Interviewer: The target is non-specific lipid-transfer protein 2 from celeriac, Apium graveolens var. rapaceum: ATCSAVQLSPCLAAITKNTPPSAACCNKLKEQKPCLCGYLKDPNLKNYVNSPGARKTASSCGVALKC

The starting nanobody, numbered sequentially along its chain: QVQLQESGGGLVAAGGSLRLSCAASGNSFIIISDGWYRQAPGKERELVASIDIGGNTNYADSVKGRFTISRDNAKNTVYLAMASLKPEDTAVYYCAAEVILYSHGGHYFDPPKDYWGQGTQVTVSS

Designer: Every structure and binding outcome here rests on computed predictions, not on measurements.

Interviewer: The first step mutates the binder's tyrosine 102 to lysine. Does it gain or lose predicted affinity?

Designer: It loses a great deal. Tyr102, in CDR3, rests against the target's Val6, while the lysine variant has no reliable pose. A charged side chain probably suits that greasy spot poorly. The starting design remains the parent.

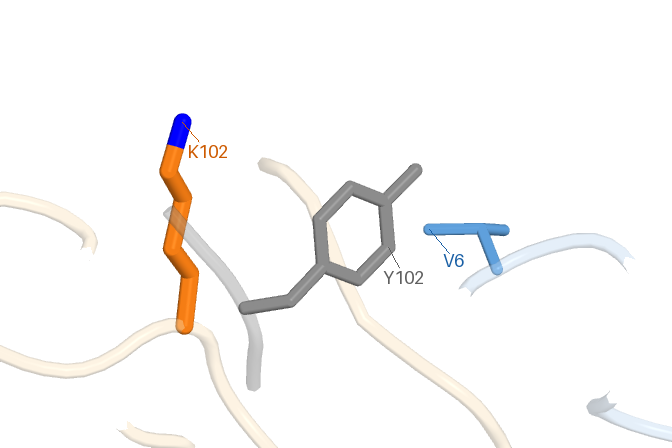
Tyrosine 102 to lysine, overlaid on the parent's pose near target Val6, with the old side chain gray, the new orange and target residues blue. Here and below, any dashes link polar atoms that lie close in one sampled model; some don't hold up in repeat predictions, and the text doesn't count them.

Interviewer: How would you describe the impact of tyrosine 108 to serine with proline 112 to serine?

Designer: Negative, the model suggests. In CDR3, Tyr108 lies against the target's Asn44 and Pro112 grazes its Tyr48. With both serines, the pose becomes uncertain. Lost ring packing or a floppier loop could be responsible, but the mutations aren't separated.

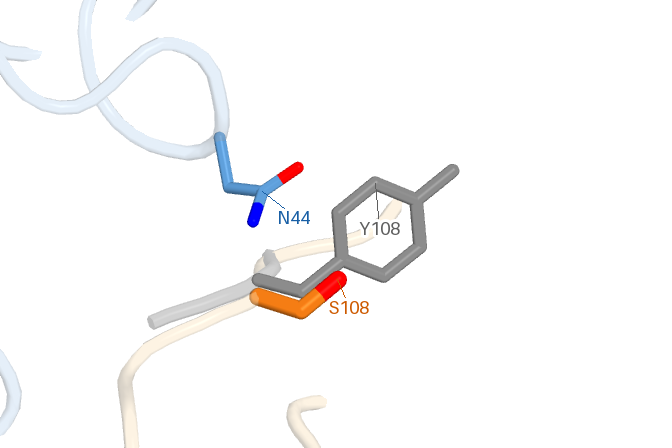
Tyrosine 108 to serine, near target Asn44.

Interviewer: Does glutamate 98 to aspartate with glycine 105 to valine make a weaker or stronger partner?

Designer: Much weaker, by prediction. Glu98 forms a salt bridge with the target's Lys17, Gly105 brushes its Ser4, and the variant can't be placed reliably. Aspartate may be too short for the bridge, or valine may strain CDR3.

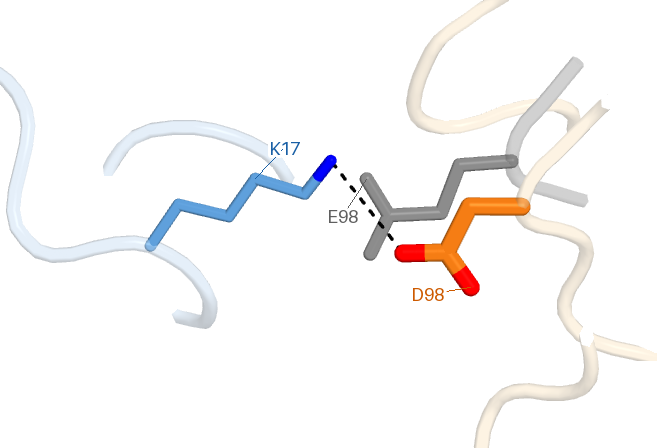
Glutamate 98 to aspartate, near target Lys17.

Interviewer: Tell me whether isoleucine 30 to tryptophan gains or loses affinity.

Designer: It is predicted to lose heavily. Ile30, in CDR1, fits against Ser9 and Leu12 on a target helix, whereas tryptophan yields no convincing pose. I infer that the site is particular about shape.

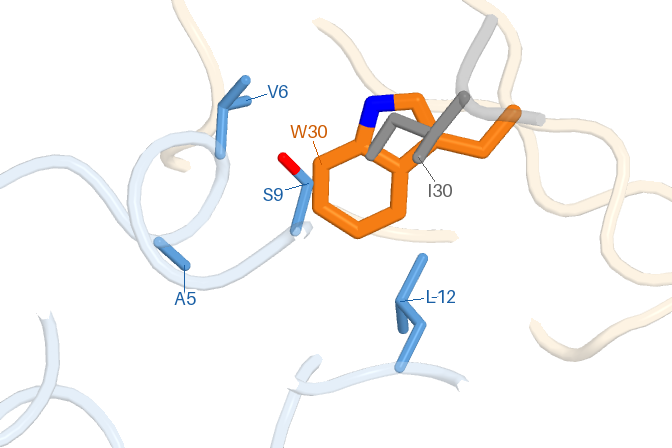
Isoleucine 30 to tryptophan, with target Ala5, Val6, Ser9 and Leu12.

Interviewer: What is the impact of isoleucine 53 to glutamine?

Designer: Positive in the prediction, so this becomes the parent. Ile53, in CDR2, leans on the target's Ser9, Pro10 and Ala13. Glutamine still touches the latter two and adds hydrogen bonds to the backbone of Ser9, Leu12 and Ala13. Its amide plausibly satisfies polar atoms that isoleucine can only cover. The binder's Ile32 also gains contact with the target's Ala13 and Lys17, while Asp52 leaves Ala13.

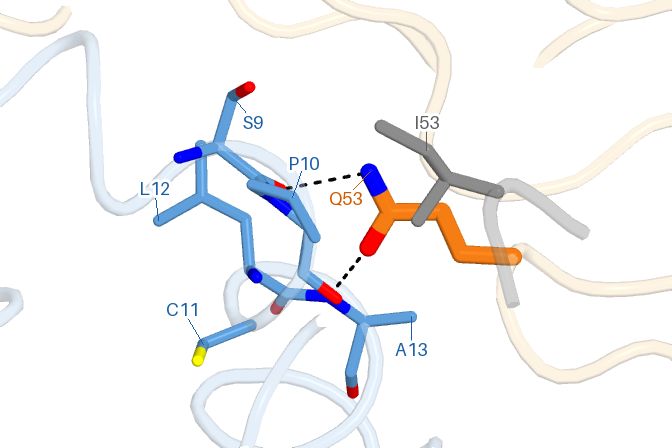
Isoleucine 53 to glutamine, with target Ser9, Pro10, Cys11, Leu12 and Ala13.

Interviewer: Is phenylalanine 109 to leucine weaker or stronger?

Designer: Stronger, according to the model, and it is carried forward. Phe109, in CDR3, sits among the target's Ala5, Val6, Leu12, Leu45 and Tyr48. Leucine keeps all but Val6 and adds a backbone hydrogen bond to Asn44. The smaller side chain may let the loop settle, since the binder's Gly106 now bonds backbone to backbone with Ala5 and Val6.

Asp52 also gains a hydrogen bond to the target's Thr19. In exchange, the binder gives up Ile32's contact with Lys17, Gln53's bond to Leu12 and His107's bond to Asp42.

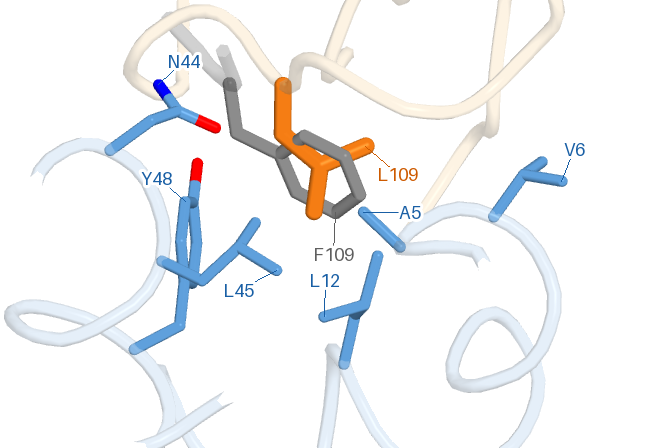
Phenylalanine 109 to leucine, with target Ala5, Val6, Leu12, Asn44, Leu45 and Tyr48.

Interviewer: Does proline 112 to isoleucine gain or lose affinity?

Designer: Neither; predicted affinity is about the same. Proline only skims the target's Tyr48, while isoleucine makes a backbone hydrogen bond to it, and the binder's Ile32 regains the target's Lys17. These additions seem to matter little, and the parent keeps proline.

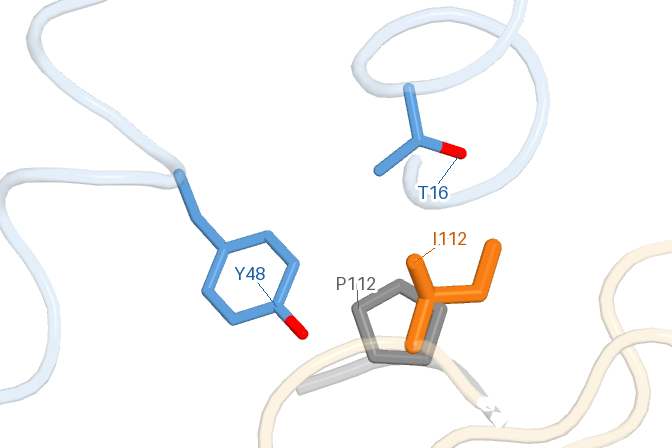
Proline 112 to isoleucine, with target Thr16 and Tyr48.

Interviewer: How would you describe the impact of asparagine 56 to glycine?

Designer: Strongly negative, as modelled. Asn56, in CDR2, lightly touches Thr19 and Pro20 in a target loop, and glycine makes no lasting contact. The binder also loses Asp52's bond to Thr19 and Leu109's to Asn44. So light a touch hardly explains the drop; asparagine may help hold CDR2 in shape.

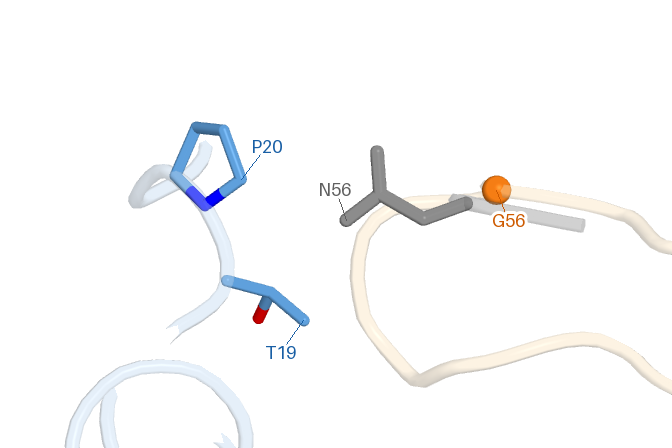
Asparagine 56 to glycine, with target Thr19 and Pro20.

Interviewer: Is tyrosine 108 to phenylalanine a weaker or stronger partner?

Designer: Far weaker, the prediction says. Without its hydroxyl, the ring leaves the target's Asn44 for Ala5, Val6, Leu12 and Tyr48, largely the patch Leu109 occupies in the parent. The binder's His107 shifts from Ser4 to Asn44, and Gly106 loses both backbone bonds. The greasier ring seems to pull CDR3 out of register.

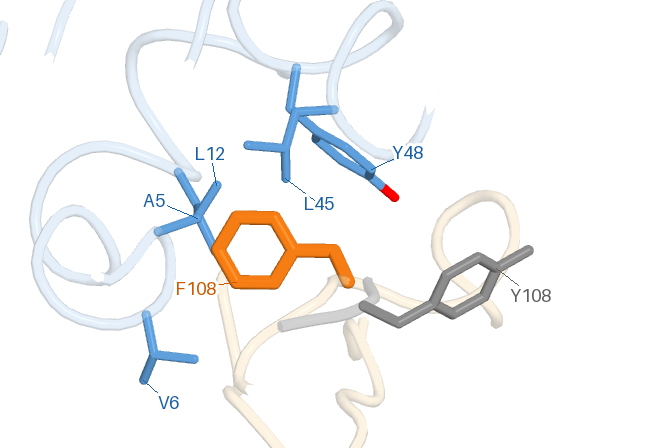
Tyrosine 108 to phenylalanine, with the parent overlaid on the new pose beside target Ala5, Val6, Leu12, Leu45 and Tyr48.

Interviewer: Does glycine 106 to valine gain or lose affinity?

Designer: It is expected to lose a lot. Glycine's backbone bonds to the target's Ala5 and Val6, but valine holds no stable contact, and the binder's Leu109 loses its bond to Asn44. That close approach probably needs glycine's small size or its backbone freedom.

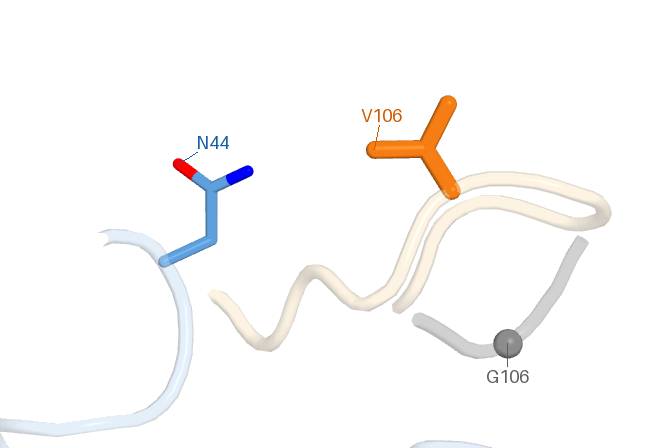
Glycine 106 to valine, with the parent overlaid on the new pose beside target Asn44.

Interviewer: And the impact of isoleucine 30 to leucine?

Designer: Sharply negative in the model. The fit against the target's Ser9 and Leu12 gives way to an uncertain pose. Leucine matches isoleucine in size, so bulk alone can't explain both this and tryptophan. Isoleucine's branching close to the backbone may be what counts.

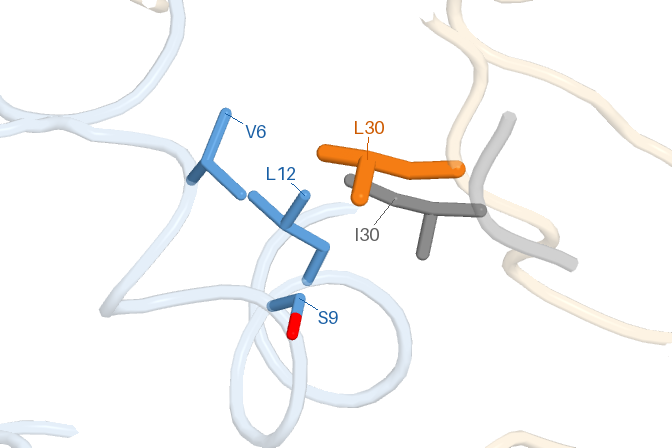
Isoleucine 30 to leucine, with target Val6, Ser9 and Leu12.

Interviewer: Is leucine 109 to serine weaker or stronger?

Designer: Much weaker, as computed. Leucine fills the space among the target's Ala5, Leu12, Leu45 and Tyr48, and with serine no dependable pose emerges. A small polar group presumably leaves that hydrophobic patch unfilled.

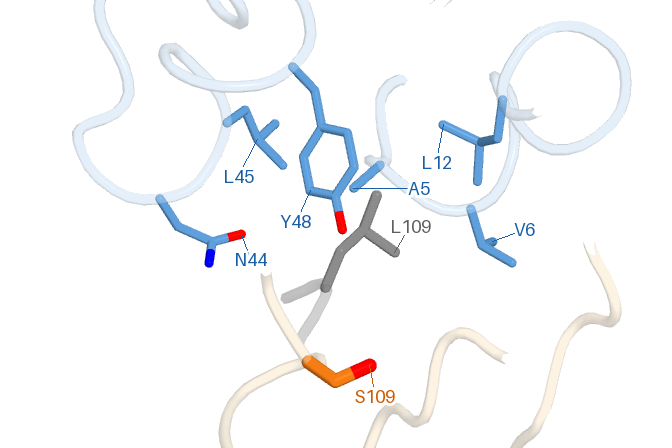
Leucine 109 to serine, overlaid on the parent's pose with target Ala5, Val6, Leu12, Asn44, Leu45 and Tyr48.

Interviewer: Tell me whether leucine 109 to glutamate gains or loses affinity.

Designer: It loses greatly in the prediction, again without a reliable pose. Glutamate is longer than serine, but it would put a charge among leucine's mostly nonpolar neighbours. Together, the variants suggest this position needs a hydrophobic side chain, with leucine fitting better than phenylalanine.

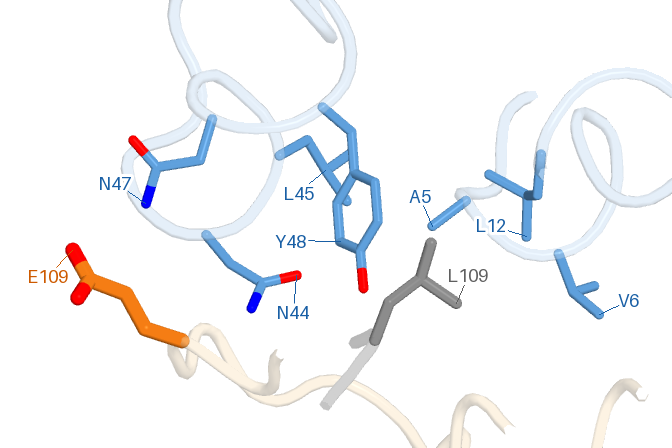
Leucine 109 to glutamate, overlaid on the parent's pose with target Ala5, Val6, Leu12, Asn44, Leu45, Asn47 and Tyr48.

Interviewer: What is the impact of serine 33 to glutamate with aspartate 52 to valine?

Designer: Positive, the model indicates, and both pass into the new parent. Ser33, in CDR1, touches the target's Lys17; glutamate keeps that contact and adds a salt bridge. In CDR2, valine gives up aspartate's hydrogen bond to the target's Thr19 and just brushes Ala13, Lys17 and Thr19. Either the new charge pair or the removal of a partly covered charge could help, and this step can't distinguish them.

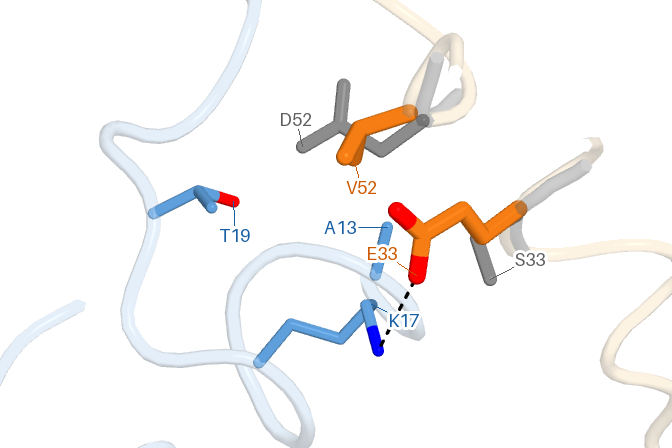
Aspartate 52 to valine and serine 33 to glutamate, with target Ala13, Lys17 and Thr19.

Interviewer: Does aspartate 110 to histidine make a weaker or stronger partner?

Designer: Apparently neither, going by the prediction. Both residues make a backbone hydrogen bond from CDR3 to the target's Tyr48, which probably explains why the side chain matters little. The parent keeps aspartate.

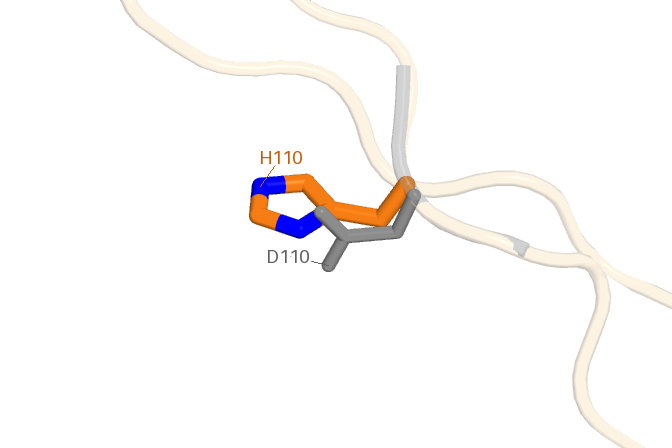
Aspartate 110 to histidine, with no target residue close enough to be drawn.

Interviewer: Does glutamate 33 to asparagine with glycine 54 to glutamate gain or lose affinity?

Designer: The predicted loss is large. Asn33 has no salt bridge and only grazes the target's Lys17. In CDR2, Gly54 skims the target's Ser22, whereas glutamate finds no regular partner. The lost contact or a distorted CDR2 might be to blame, but the two are confounded.

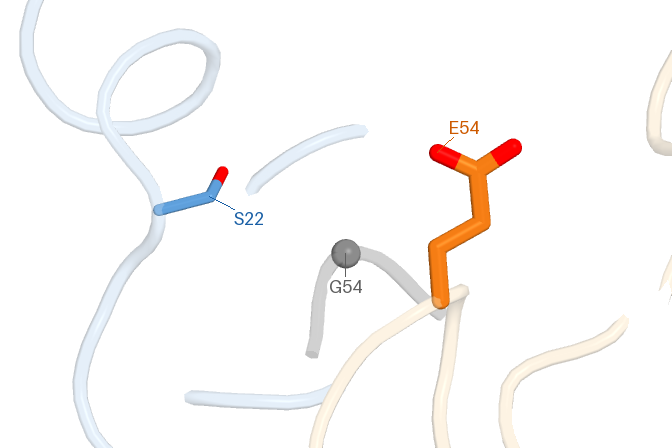
Glycine 54 to glutamate, near target Ser22.

Interviewer: How would you describe proline 112 to isoleucine on the current parent?

Designer: Its predicted impact is negligible, so proline stays. This time isoleucine rests on the target's Thr16, in place of proline's faint touch on Tyr48. The binder's Val52 gains packing against the target's Lys17 as Glu33 loses it. Different contacts with the same outcome suggest that position 112 is peripheral.

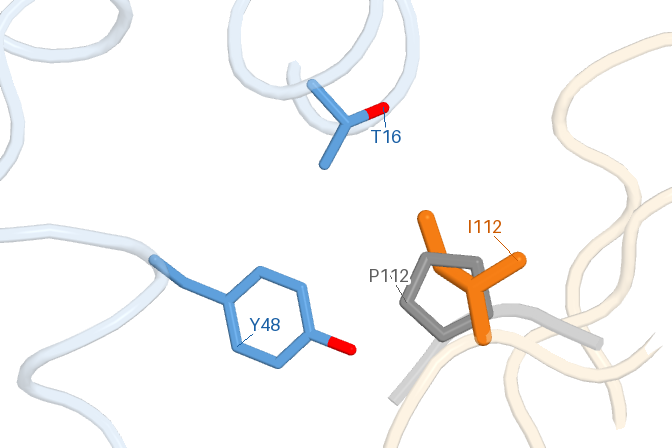
Proline 112 to isoleucine, with target Thr16 and Tyr48.

Interviewer: Is glycine 54 to leucine with tyrosine 102 to leucine weaker or stronger?

Designer: Far weaker, as modelled. The parent's contacts with the target's Ser22 and Val6 give way to an unreliable pose. Leucine may crowd CDR2 at 54, or fail to replace the ring at 102. Both positions appear in earlier losses, so I can't single out either.

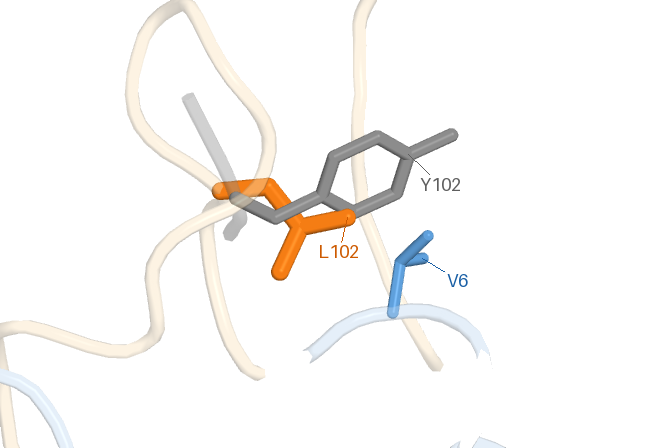
Tyrosine 102 to leucine, overlaid on the parent's pose near target Val6.

Interviewer: Tell me whether glutamate 33 to serine gains or loses affinity.

Designer: Neither; it is computed to be about level, and the parent keeps glutamate. Serine loses the salt bridge but still touches the target's Lys17, and the binder's Val52 now packs there too. This reversal leaves valine alone from the earlier pair, so valine probably accounts for most of that gain.

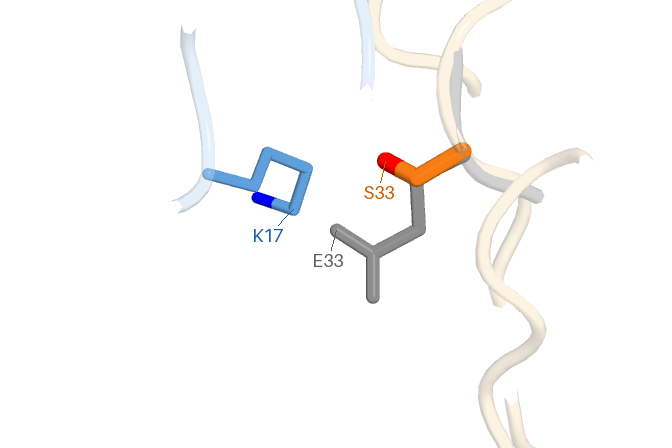
Glutamate 33 to serine, near target Lys17.

Interviewer: Which design comes out best overall?

Designer: The one carrying isoleucine 53 to glutamine, phenylalanine 109 to leucine, serine 33 to glutamate and aspartate 52 to valine. It is predicted to bind far better than the start, with a confidently modelled interface.

Its sequence is: QVQLQESGGGLVAAGGSLRLSCAASGNSFIIIEDGWYRQAPGKERELVASIVQGGNTNYADSVKGRFTISRDNAKNTVYLAMASLKPEDTAVYYCAAEVILYSHGGHYLDPPKDYWGQGTQVTVSS

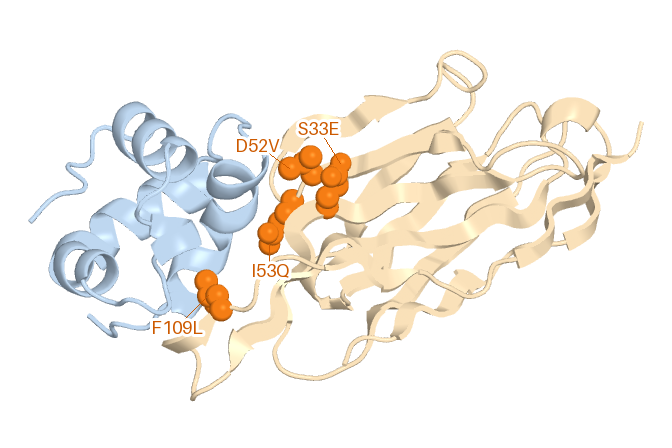
The final complex, with the target pale blue, the binder pale orange and the side chains that differ from the start as orange spheres.

Interviewer: What does this target want from a binder?

Designer: The predictions favor closely fitted hydrophobic side chains around the target's Leu12. The binder's Leu109 covers it along with Ala5, Leu45 and Tyr48, supported by Ile30, Ile32 and Ile100. In CDR3, they favor glycine at 106 for backbone bonding, tyrosine at 102 against the target's Val6, and tyrosine at 108 beside its Asn44.

In CDR2, they prefer glutamine at 53, though in the final model it only packs against the target's Ala13, so its earlier hydrogen bonds may not be the whole reason. They also favor Asn56 and probably Val52. The binder's Glu98 retains its salt bridge to the target's Lys17, while the second bridge from position 33 looks optional. Positions 110 and 112 tolerate histidine and isoleucine, respectively.

The predictions argue against small polar or charged residues at 109, lysine at 102 and valine at 106. Replacing Gly54 is suspect, although it is never changed alone. Even conservative swaps deserve caution, since leucine at 30 and phenylalanine at 108 both bring large predicted losses.